The target is an HAD-IB family phosphatase from Erysipelothrix.

Target sequence: MNVYDFDKTIYDGDCATDFFFFSIKRNPKLLLAIKKLPFSFLRFKMKTISRTTMKESLYQYVKHIDHLESEVNDFWREHNHKIKGWYQLQKDESDLIISASPEFLIRPICEELGVHWMASKLDTHSGLYDGNNCYGEHKVPRYREFFTDEMMDDFYSDSLSDTPLAKLAKKAYLVKGNEIREWPLPALLDNETIYD

Starting nanobody, numbered sequentially: QVQLVESGGGLVQAGDSLRLSCAASGLTISKYVMGWFRQAPGREREFVASIFGSSPNTYGTDSVKGRFAISRDNAKNTMYLQMNSLKPEDTAVYYCAAMRYLHSRDEFDYWGQGTQVTVSS

Backbone model:
């Protein structure tokens, strides 16, 4: 079984960012729900709040979207062309996508591709995460939910923050744009996780 | 219309073996994540095992992993749970479950009615 990150790996860009701008363009009043976002971003940079808490400030706009499922379907209709060609050529029905992006975005596109998925559990009524963001080392418990002792075949990601998950693959690859390289061997041998 | 029908339950003695079957209709088991769960009286339903694709099988606890084996026959559209070295603690109603795409152990979409397994000491 092959495992992939989504954003900047098999998708050209960041789907949460793309969805934000798509939603604001269609309803600019959603900006009112995130008036405190610049302050929360500064606090995150000053390390007084977590990345998760900063992202919850951003996701406050989501709870004000009427008919969210319909909006997401419209979004993917316009953005599904951003799934990278190299992935389209090698995708398999047994593939697993593990992403830090919210489930409400990841689920529809993965099901359209016909692949399995795991993503961050975001409550769209509150804009708050349920549990940990599916990021870095927190992807490991999600993978281990179904694969107790077994290794992946191939793993693909654009970020060394996924090194904990990459250590569970027979082969790991680092993706930059459309370029695919072997995962850096020093990162695989180090017990410390590097975060983006 | 999806239906999952468990069979092969019954009363056995500790140390015996039992094979459960889950016959599926309205879905193709090779395309689905298939799982076994169990619920003892007065307890919450717990995960036993899952199978999907060519991926390795998953088991809920180490004691189950050493004694139970999940398998499937795609031609018969049937999933199995081979239960060996049964203990009184294995007494429960056993449920077959399915989901189209693997995304959470706790969010299976389709459930059978269950089959009773009773292990006497």
């Amino acid at each position: 079984m092959n495992v992939y990150d989504f954003d900047k790996t098999i998708y050209d860009g960041d789907c949460a960012t793309d969805f934000f701008f798509f939603s604001i363009k269609r309803n600019p009043k959603l900006l009112l729900a995130i008036k405190k976002l610049p302050f929360s971003f500064l606090r995150f940079k000053m390390k007084t709040i977590s990345r998760t808490t900063m992202k919850e400030s951003l996701y406050q706009y989501v709870k004000h979207i009427d008919h969210l499922e319909s909006e997401v379907n419209d979004f993917w209709r316009e953005h599904n062309h951003k799934i990278k060609g190299w992935y389209q050529l090698q995708k398999d029905e047994s593939d697993l996508i593990i992403s830090a992006s919210p489930e409400f975005l990841i689920r529809p596109i993965c099901e359209e591709l016909g692949v399995h998925w795991m993503a961050s559990k975001l409550d769209t009524h509150s804009g708050l995460y349920d549990g940990n963001n599916c990021y870095g080392e927190h992807k490991v418990p999600r993978y281990r939910e179904f694969f107790t002792d077994e290794m992946m075949d191939d793993f693909y990601s654009d970020s060394l923050s996924d090194t904990p998950l990459a250590k569970l693959a027979k082969k790991a690859y680092l993706v930059k744009g459309n370029e695919i390289r072997e995962w850096p061997l020093p990162a695989l041998l180090d017990n410390e996780t590097i975060y983006d | 219309q999806v239906q999952l029908v468990e069979s092969g339950g019954g009363l056995v003695q500790a140390g015996d073996s039992l094979r459960l079957s889950c016959a599926a209709s309205g879905l193709t088991i090779s395309k689905y994540v298939m799982g076994w769960f169990r619920q003892a009286p007065g307890r919450e339903r717990e995960f036993v095992a899952s199978i999907f694709g060519s991926s390795p099988n998953t088991y809920g606890t180490d004691s189950v992993k050493g004694r139970f084996a999940i398998s499937r026959d795609n031609a018969k559209n049937t999933m199995y749970l081979q239960m060996n070295s049964l203990k009184p603690e294995d007494t429960a109603v056993y449920y077959c479950a399915a989901m189209r795409y693997l995304h959470s152990r706790d969010e299976f979409d389709y459930w059978g009615q269950g089959t009773q397994v009773t292990v006497s000491s």

Every structure and binding verdict here comes from computation, not experiment.

## Design 1: Pro56Ser, Leu102Phe, Glu107Thr

Q: The nanobody's Pro56, in CDR2, touches target Glu150. In CDR3, Leu102 nestles against target His116, Met118, Phe146 and Phe147, its backbone hydrogen-bonding to His116 and Trp117, while Glu107 forms a salt bridge with target Lys121. Would you expect Pro56Ser, Leu102Phe and Glu107Thr to weaken binding?

A: Yes, much weaker binding is predicted. The variant has no reliable placement on the target, and no single mutation can be blamed.

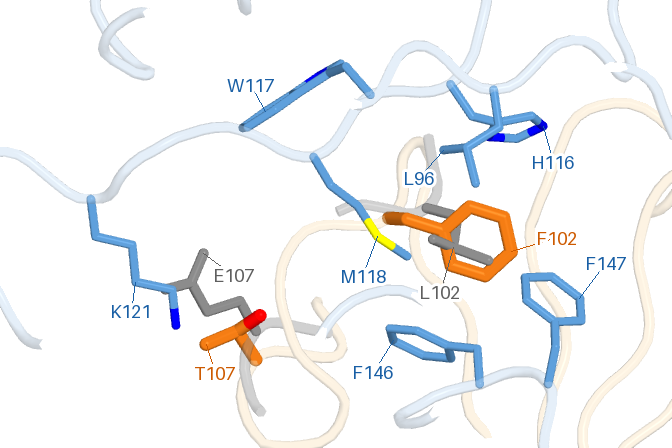
Leu102Phe and Glu107Thr near target His116, Lys121 and Phe146, with old side chains gray, new ones orange and target residues blue. Here and below, any dashes link polar atoms that lie close in one sampled model; the description keeps to bonds found in a majority of the models.

## Design 2: Leu102Thr

Q: Leu102Thr alone shortens the side chain lying against target His116, Met118, Phe146 and Phe147. Keep it or drop it?

A: Drop it; predicted binding suffers badly. Threonine retains the backbone hydrogen bonds but loses Met118 and Phe147, suggesting that leucine's hydrophobic reach matters.

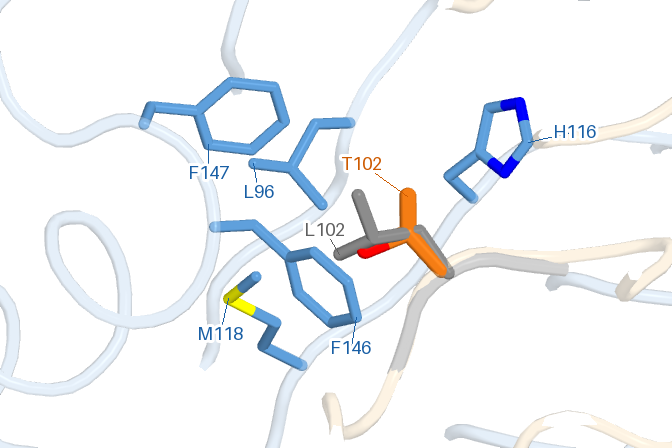
Leu102Thr beside target His116, Met118, Phe146 and Phe147.

## Design 3: Leu102Gly

Q: Does Leu102Gly, which removes that same side chain entirely, favour or disfavour predicted binding?

A: It strongly disfavours predicted binding, leaving the docking uncertain. Glycine probably empties the hydrophobic site and loosens the loop.

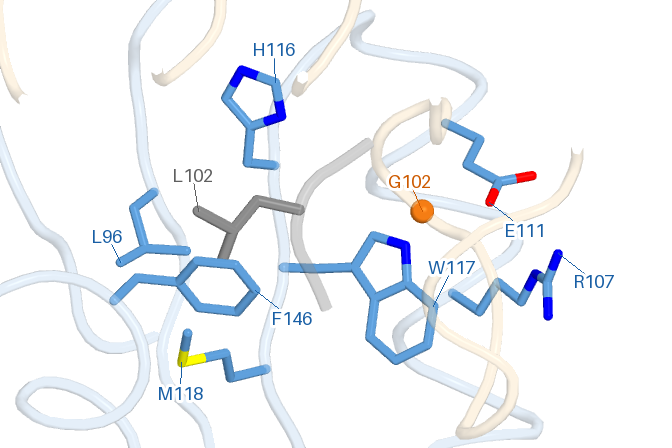
Leu102Gly overlaid on the earlier pose, near target His116, Met118 and Phe146.

## Design 4: Ser55Asn, Leu102Tyr, Glu107Gln

Q: Binder Ser55 grazes target Met1 and Phe147, Leu102 occupies its hydrophobic site, and Glu107 pairs with target Lys121. What do Ser55Asn, Leu102Tyr and Glu107Gln do?

A: They impair predicted binding. Tyr102 keeps leucine's contacts except Met118, Gln107 gives up the salt bridge, and Asn55 remains peripheral. Binder Phe52 also loses target Phe147. Any of these changes could contribute.

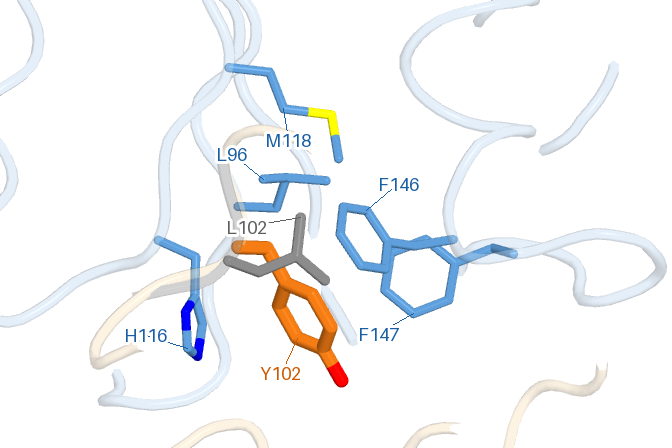
Leu102Tyr among target His116, Met118, Phe146 and Phe147.

## Design 5: His103Ser

Q: Binder His103 leans on target Trp117 and hydrogen-bonds to Arg142 through its backbone. Is His103Ser a stronger or weaker candidate?

A: Far weaker, by prediction, with no dependable binding geometry. Serine probably cannot replace the ring's contact with tryptophan.

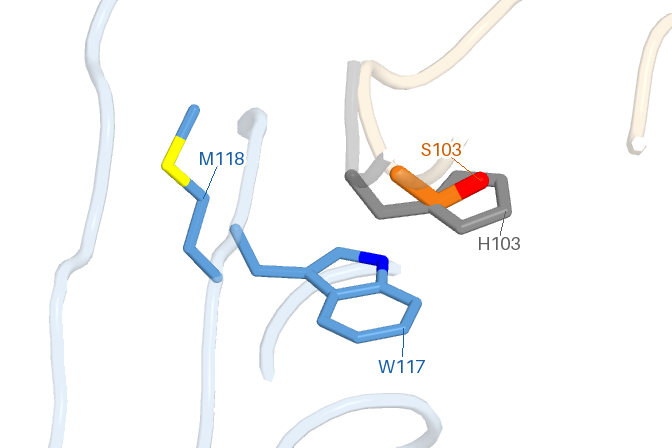
His103Ser near target Trp117 and Met118.

## Design 6: Phe52Leu, Arg105Ile, Glu107Asp

Q: Binder Phe52 touches target Met1, His116 and Phe147. Arg105 lies against target Glu145 and Phe146, hydrogen-bonding to the Glu145 backbone, and Glu107 pairs with Lys121. Are Phe52Leu, Arg105Ile and Glu107Asp together predicted to be affinity-enhancing, affinity-reducing or neutral?

A: Affinity-enhancing, as modelled; this becomes the current lead. Leu52 keeps only Phe147, Ile105 keeps the packing without the hydrogen bond, and Asp107 has no lasting partner.

Elsewhere, binder Tyr59 settles against target Phe147 and Glu150, while Pro56, Thr58 and Met99 lose contacts and Asp62 approaches the like-charged target Asp149. The shifted fit may help, but the contacts don't clearly explain the gain.

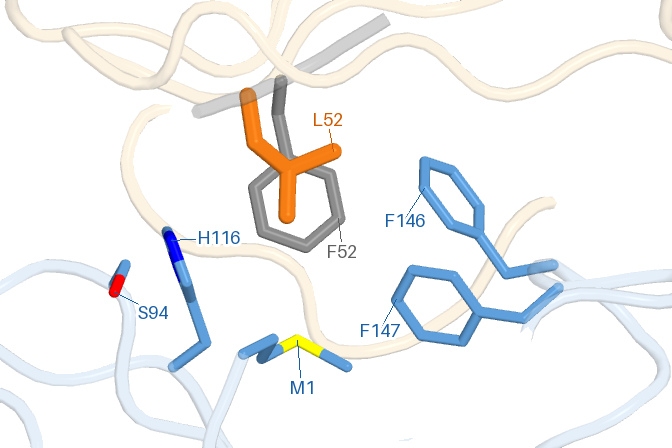
Phe52Leu near target Met1, His116 and Phe147.

## Design 7: Tyr59Ser, Asp106Lys, Phe108Ile

Q: Binder Tyr59 covers target Phe147 and Glu150, Asp106 has no steady partner, and Phe108 meets target Phe146. Would you expect Tyr59Ser, Asp106Lys and Phe108Ile to bind less well than the current lead?

A: Yes, weaker binding is predicted. Ser59 hydrogen-bonds to the Phe146 backbone, but Lys106 and Ile108 make no stable contact, and binder Ser104 loses its hydrogen bond to target Lys121. Lost aromatic packing may contribute, although binder Met99 regains Phe146.

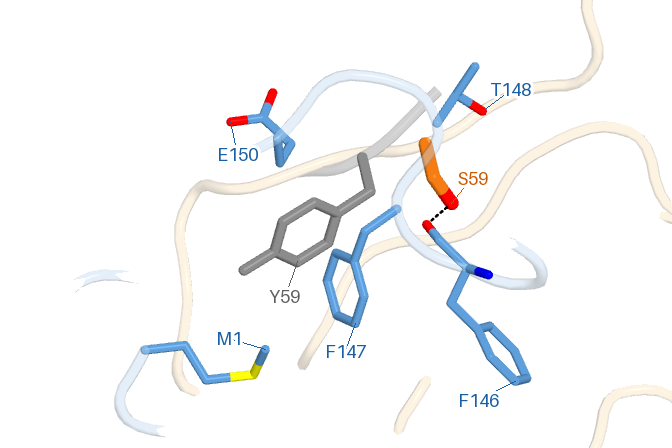
Tyr59Ser near target Phe146, Phe147 and Glu150.

## Design 8: Ile105Thr

Q: Binder Ile105 rests on target Glu145 and Phe146. Would you keep Ile105Thr?

A: Either way; predicted binding hardly shifts, so Ile105 stays. Threonine preserves the packing and adds hydrogen bonds to Glu145, which may merely repay the cost of shedding water.

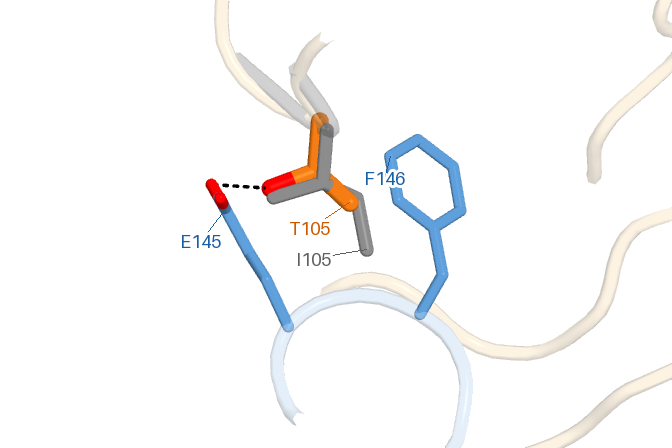
Ile105Thr beside target Glu145 and Phe146.

## Design 9: Ser50Trp

Q: Ser50, in the binder's CDR2, only brushes target Phe146. Does Ser50Trp favour or disfavour modelled binding?

A: It favours predicted binding and joins the current lead. Tryptophan lies against Phe146 and Phe147 and hydrogen-bonds to the Phe146 backbone, while binder Leu52 gains target His116. The indole probably fills spare space, offering both an aromatic face and an NH donor.

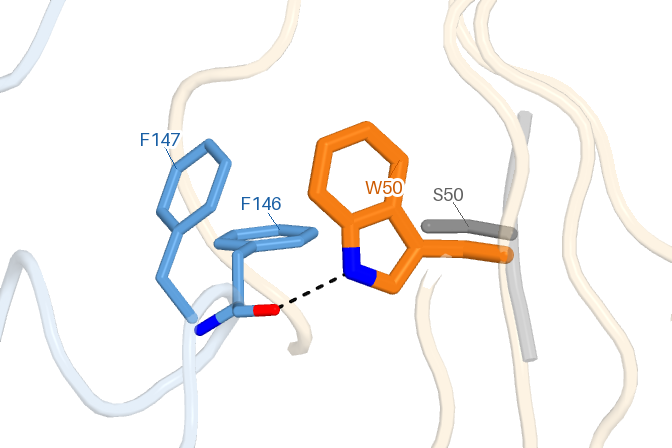
Ser50Trp beside target Phe146 and Phe147.

## Design 10: Tyr101Glu

Q: Binder Tyr101 lies across target Glu111, Gly114, Val115 and His116. What does Tyr101Glu do to predicted binding?

A: It severely impairs modelled binding. Glutamate touches target Trp117 but gives up the ring's packing and sits near Glu111, where charge repulsion likely adds to the cost.

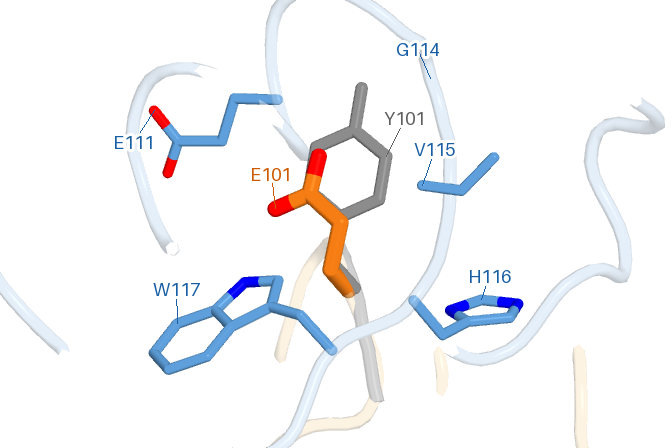
Tyr101Glu near target Glu111, Val115, His116 and Trp117.

## Design 11: Tyr59Gln

Q: Binder Tyr59 still covers target Phe147 and Glu150. Is Tyr59Gln a stronger or weaker candidate?

A: Neither; it is predicted to be about equivalent, and Tyr59 stays. Glutamine trades the packing for a hydrogen bond to the Phe146 backbone, which may compensate. Binder Asp107 also nears the like-charged target Glu103.

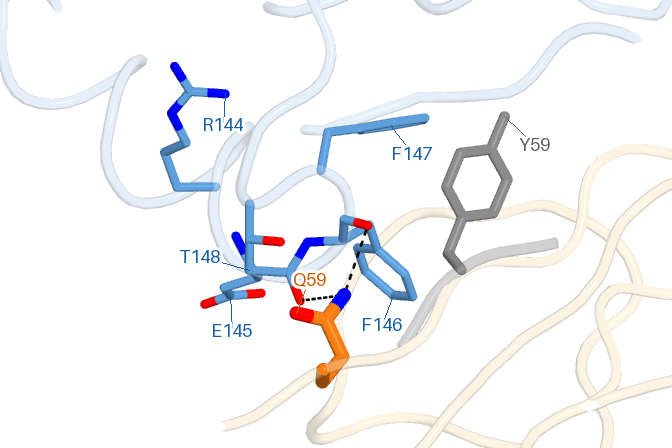
Tyr59Gln near target Phe146 and Phe147, with the old binder overlaid on the new pose.

## Design 12: Trp50Phe, Leu102Ser, Ser104Thr

Q: Binder Trp50 and Leu102 both contact target Phe146 and Phe147, and Ser104 hydrogen-bonds to target Lys121. How would you categorise Trp50Phe, Leu102Ser and Ser104Thr together?

A: Strongly affinity-reducing, by prediction, with no trustworthy docked structure. Shrinking Leu102 is a suspect given the earlier results, though phenylalanine also lacks tryptophan's donor.

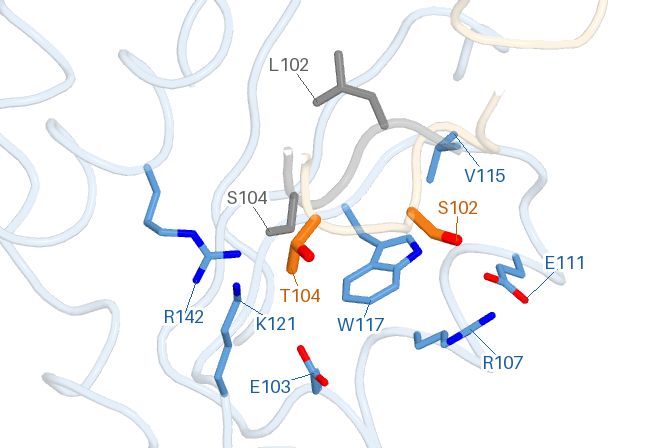
Leu102Ser and Ser104Thr overlaid on the earlier pose, near target Trp117, Lys121 and Arg142.

## Design 13: Tyr59Arg, Tyr101His, Leu102Asn

Q: Binder Tyr59 meets target Phe147 and Glu150, while Tyr101 and Leu102 both touch target His116. Is the variant with Tyr59Arg, Tyr101His and Leu102Asn predicted to bind less well than the current lead?

A: Yes, far weaker binding is predicted, and the placement is uncertain. More polar side chains at 101 and 102 may spoil CDR3 packing, though neither is isolated here.

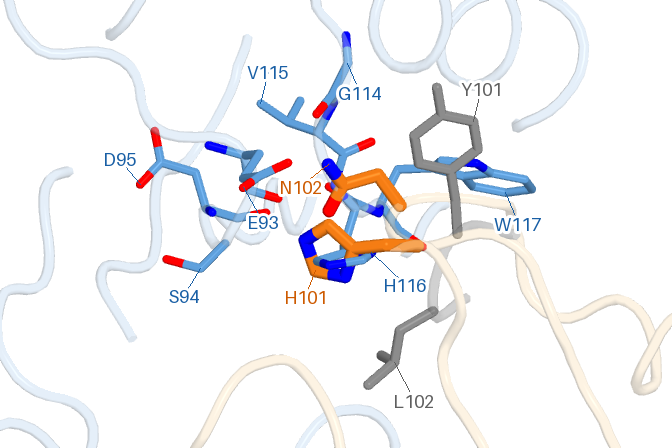
Tyr101His and Leu102Asn overlaid on the earlier pose, near target Val115, His116 and Trp117.

## Design 14: Leu52Phe, His103Leu, Ile105Arg

Q: Binder Leu52 now touches target Met1 and His116, His103 meets Trp117 and Arg142, and Ile105 rests on Glu145 and Phe146. Keep or drop Leu52Phe, His103Leu and Ile105Arg?

A: Drop them; predicted binding falls sharply, with no convincing arrangement on the target. Phe52 and Arg105 were tolerated in the starting design, which casts suspicion on His103Leu, but they may fit differently alongside Trp50.

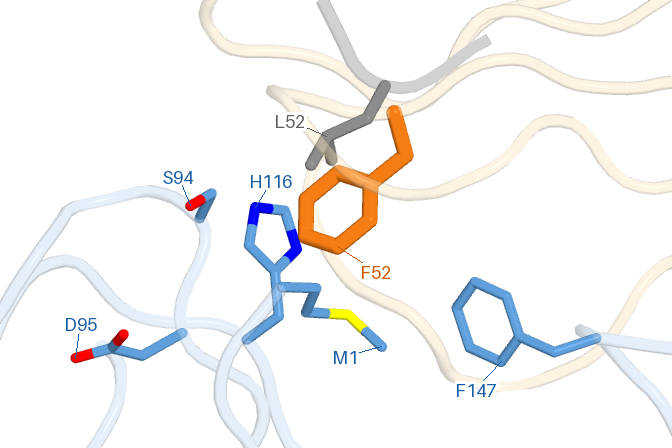
Leu52Phe near target Met1, His116 and Phe147.

## Design 15: His103Gly

Q: His103Gly removes the binder's ring from target Trp117. Does that favour or disfavour computed binding?

A: It disfavours predicted binding. The backbone bond to target Arg142 survives, but the Trp117 contact goes, as does binder Phe108's contact with target Phe146. The ring again seems useful; the contacts don't explain why serine cost more in the starting design.

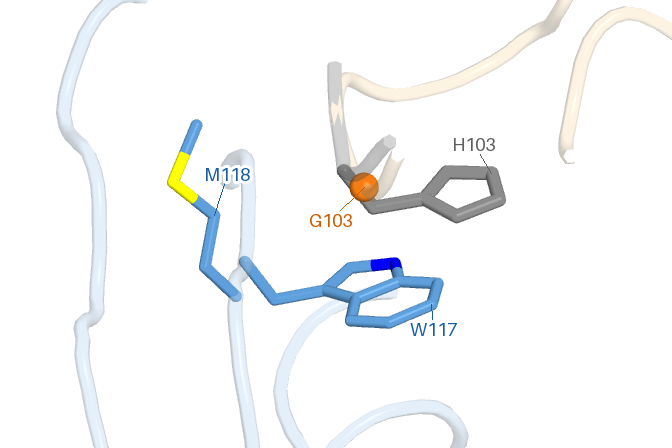
His103Gly near target Trp117 and Met118.

## Design 16: Tyr101Val

Q: Binder Tyr101 spans target Glu111 and Gly114 through His116. What does Tyr101Val do?

A: It greatly impairs predicted binding, and no clear binding mode emerges. Valine is uncharged, so the loss it shares with glutamate is probably the broad aromatic ring.

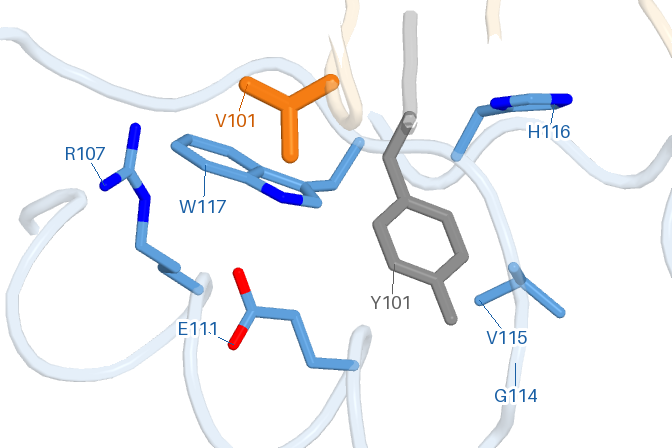
Tyr101Val near target Glu111, Gly114, Val115 and His116.

## Design 17: Ser54Asn, Met99Pro, Ser104Ala

Q: Binder Ser54 touches target Glu93, Met99 skims Phe146, and Ser104 hydrogen-bonds to Lys121. Do Ser54Asn, Met99Pro and Ser104Ala make a stronger or weaker candidate?

A: Much weaker, as computed, and it cannot be placed reliably. Proline may distort CDR3 and alanine lacks serine's hydroxyl, but their effects cannot be separated.

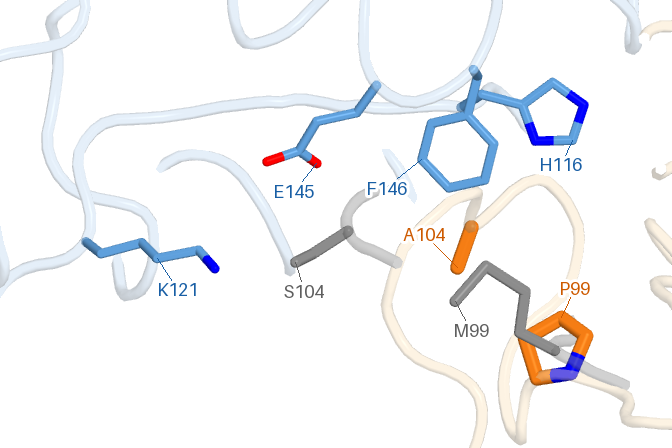
Met99Pro and Ser104Ala overlaid on the earlier pose, near target Lys121 and Phe146.

## What this target wants

The best overall is design 9, carrying Ser50Trp, Phe52Leu, Arg105Ile and Glu107Asp. It is predicted to bind far better than the start, with a confidently modelled interface.

Final sequence: QVQLVESGGGLVQAGDSLRLSCAASGLTISKYVMGWFRQAPGREREFVAWILGSSPNTYGTDSVKGRFAISRDNAKNTMYLQMNSLKPEDTAVYYCAAMRYLHSIDDFDYWGQGTQVTVSS

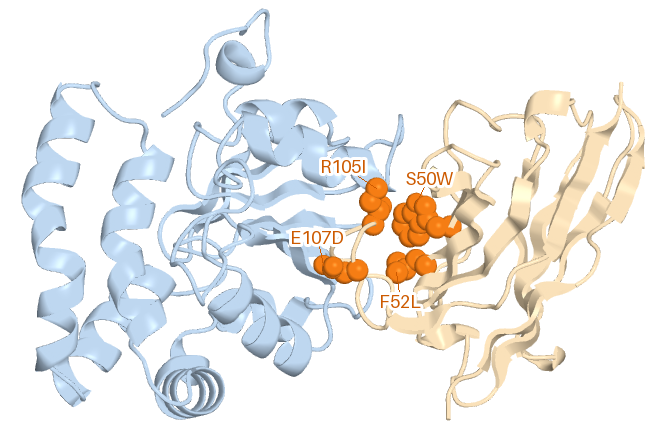
The final complex, with the target pale blue, the binder pale orange and side chains changed from the start as orange spheres.

The predictions favour preserving three CDR3 residues: Tyr101, a broad ring across target Glu111 and Gly114 through His116; Leu102, a hydrophobic side chain against His116, Phe146 and Phe147, with backbone bonds to His116 and Trp117; and His103, a ring against Trp117. They also favour tryptophan at binder position 50, joining Phe108 and framework Phe47 around target Phe146.

There is more freedom at binder position 59, which accepts tyrosine or glutamine, and at 105, which accepts isoleucine or threonine. The salt bridge from 107 appears dispensable. The predictions argue against shrinking any of positions 101 to 103, or placing a negative charge beside target Glu111.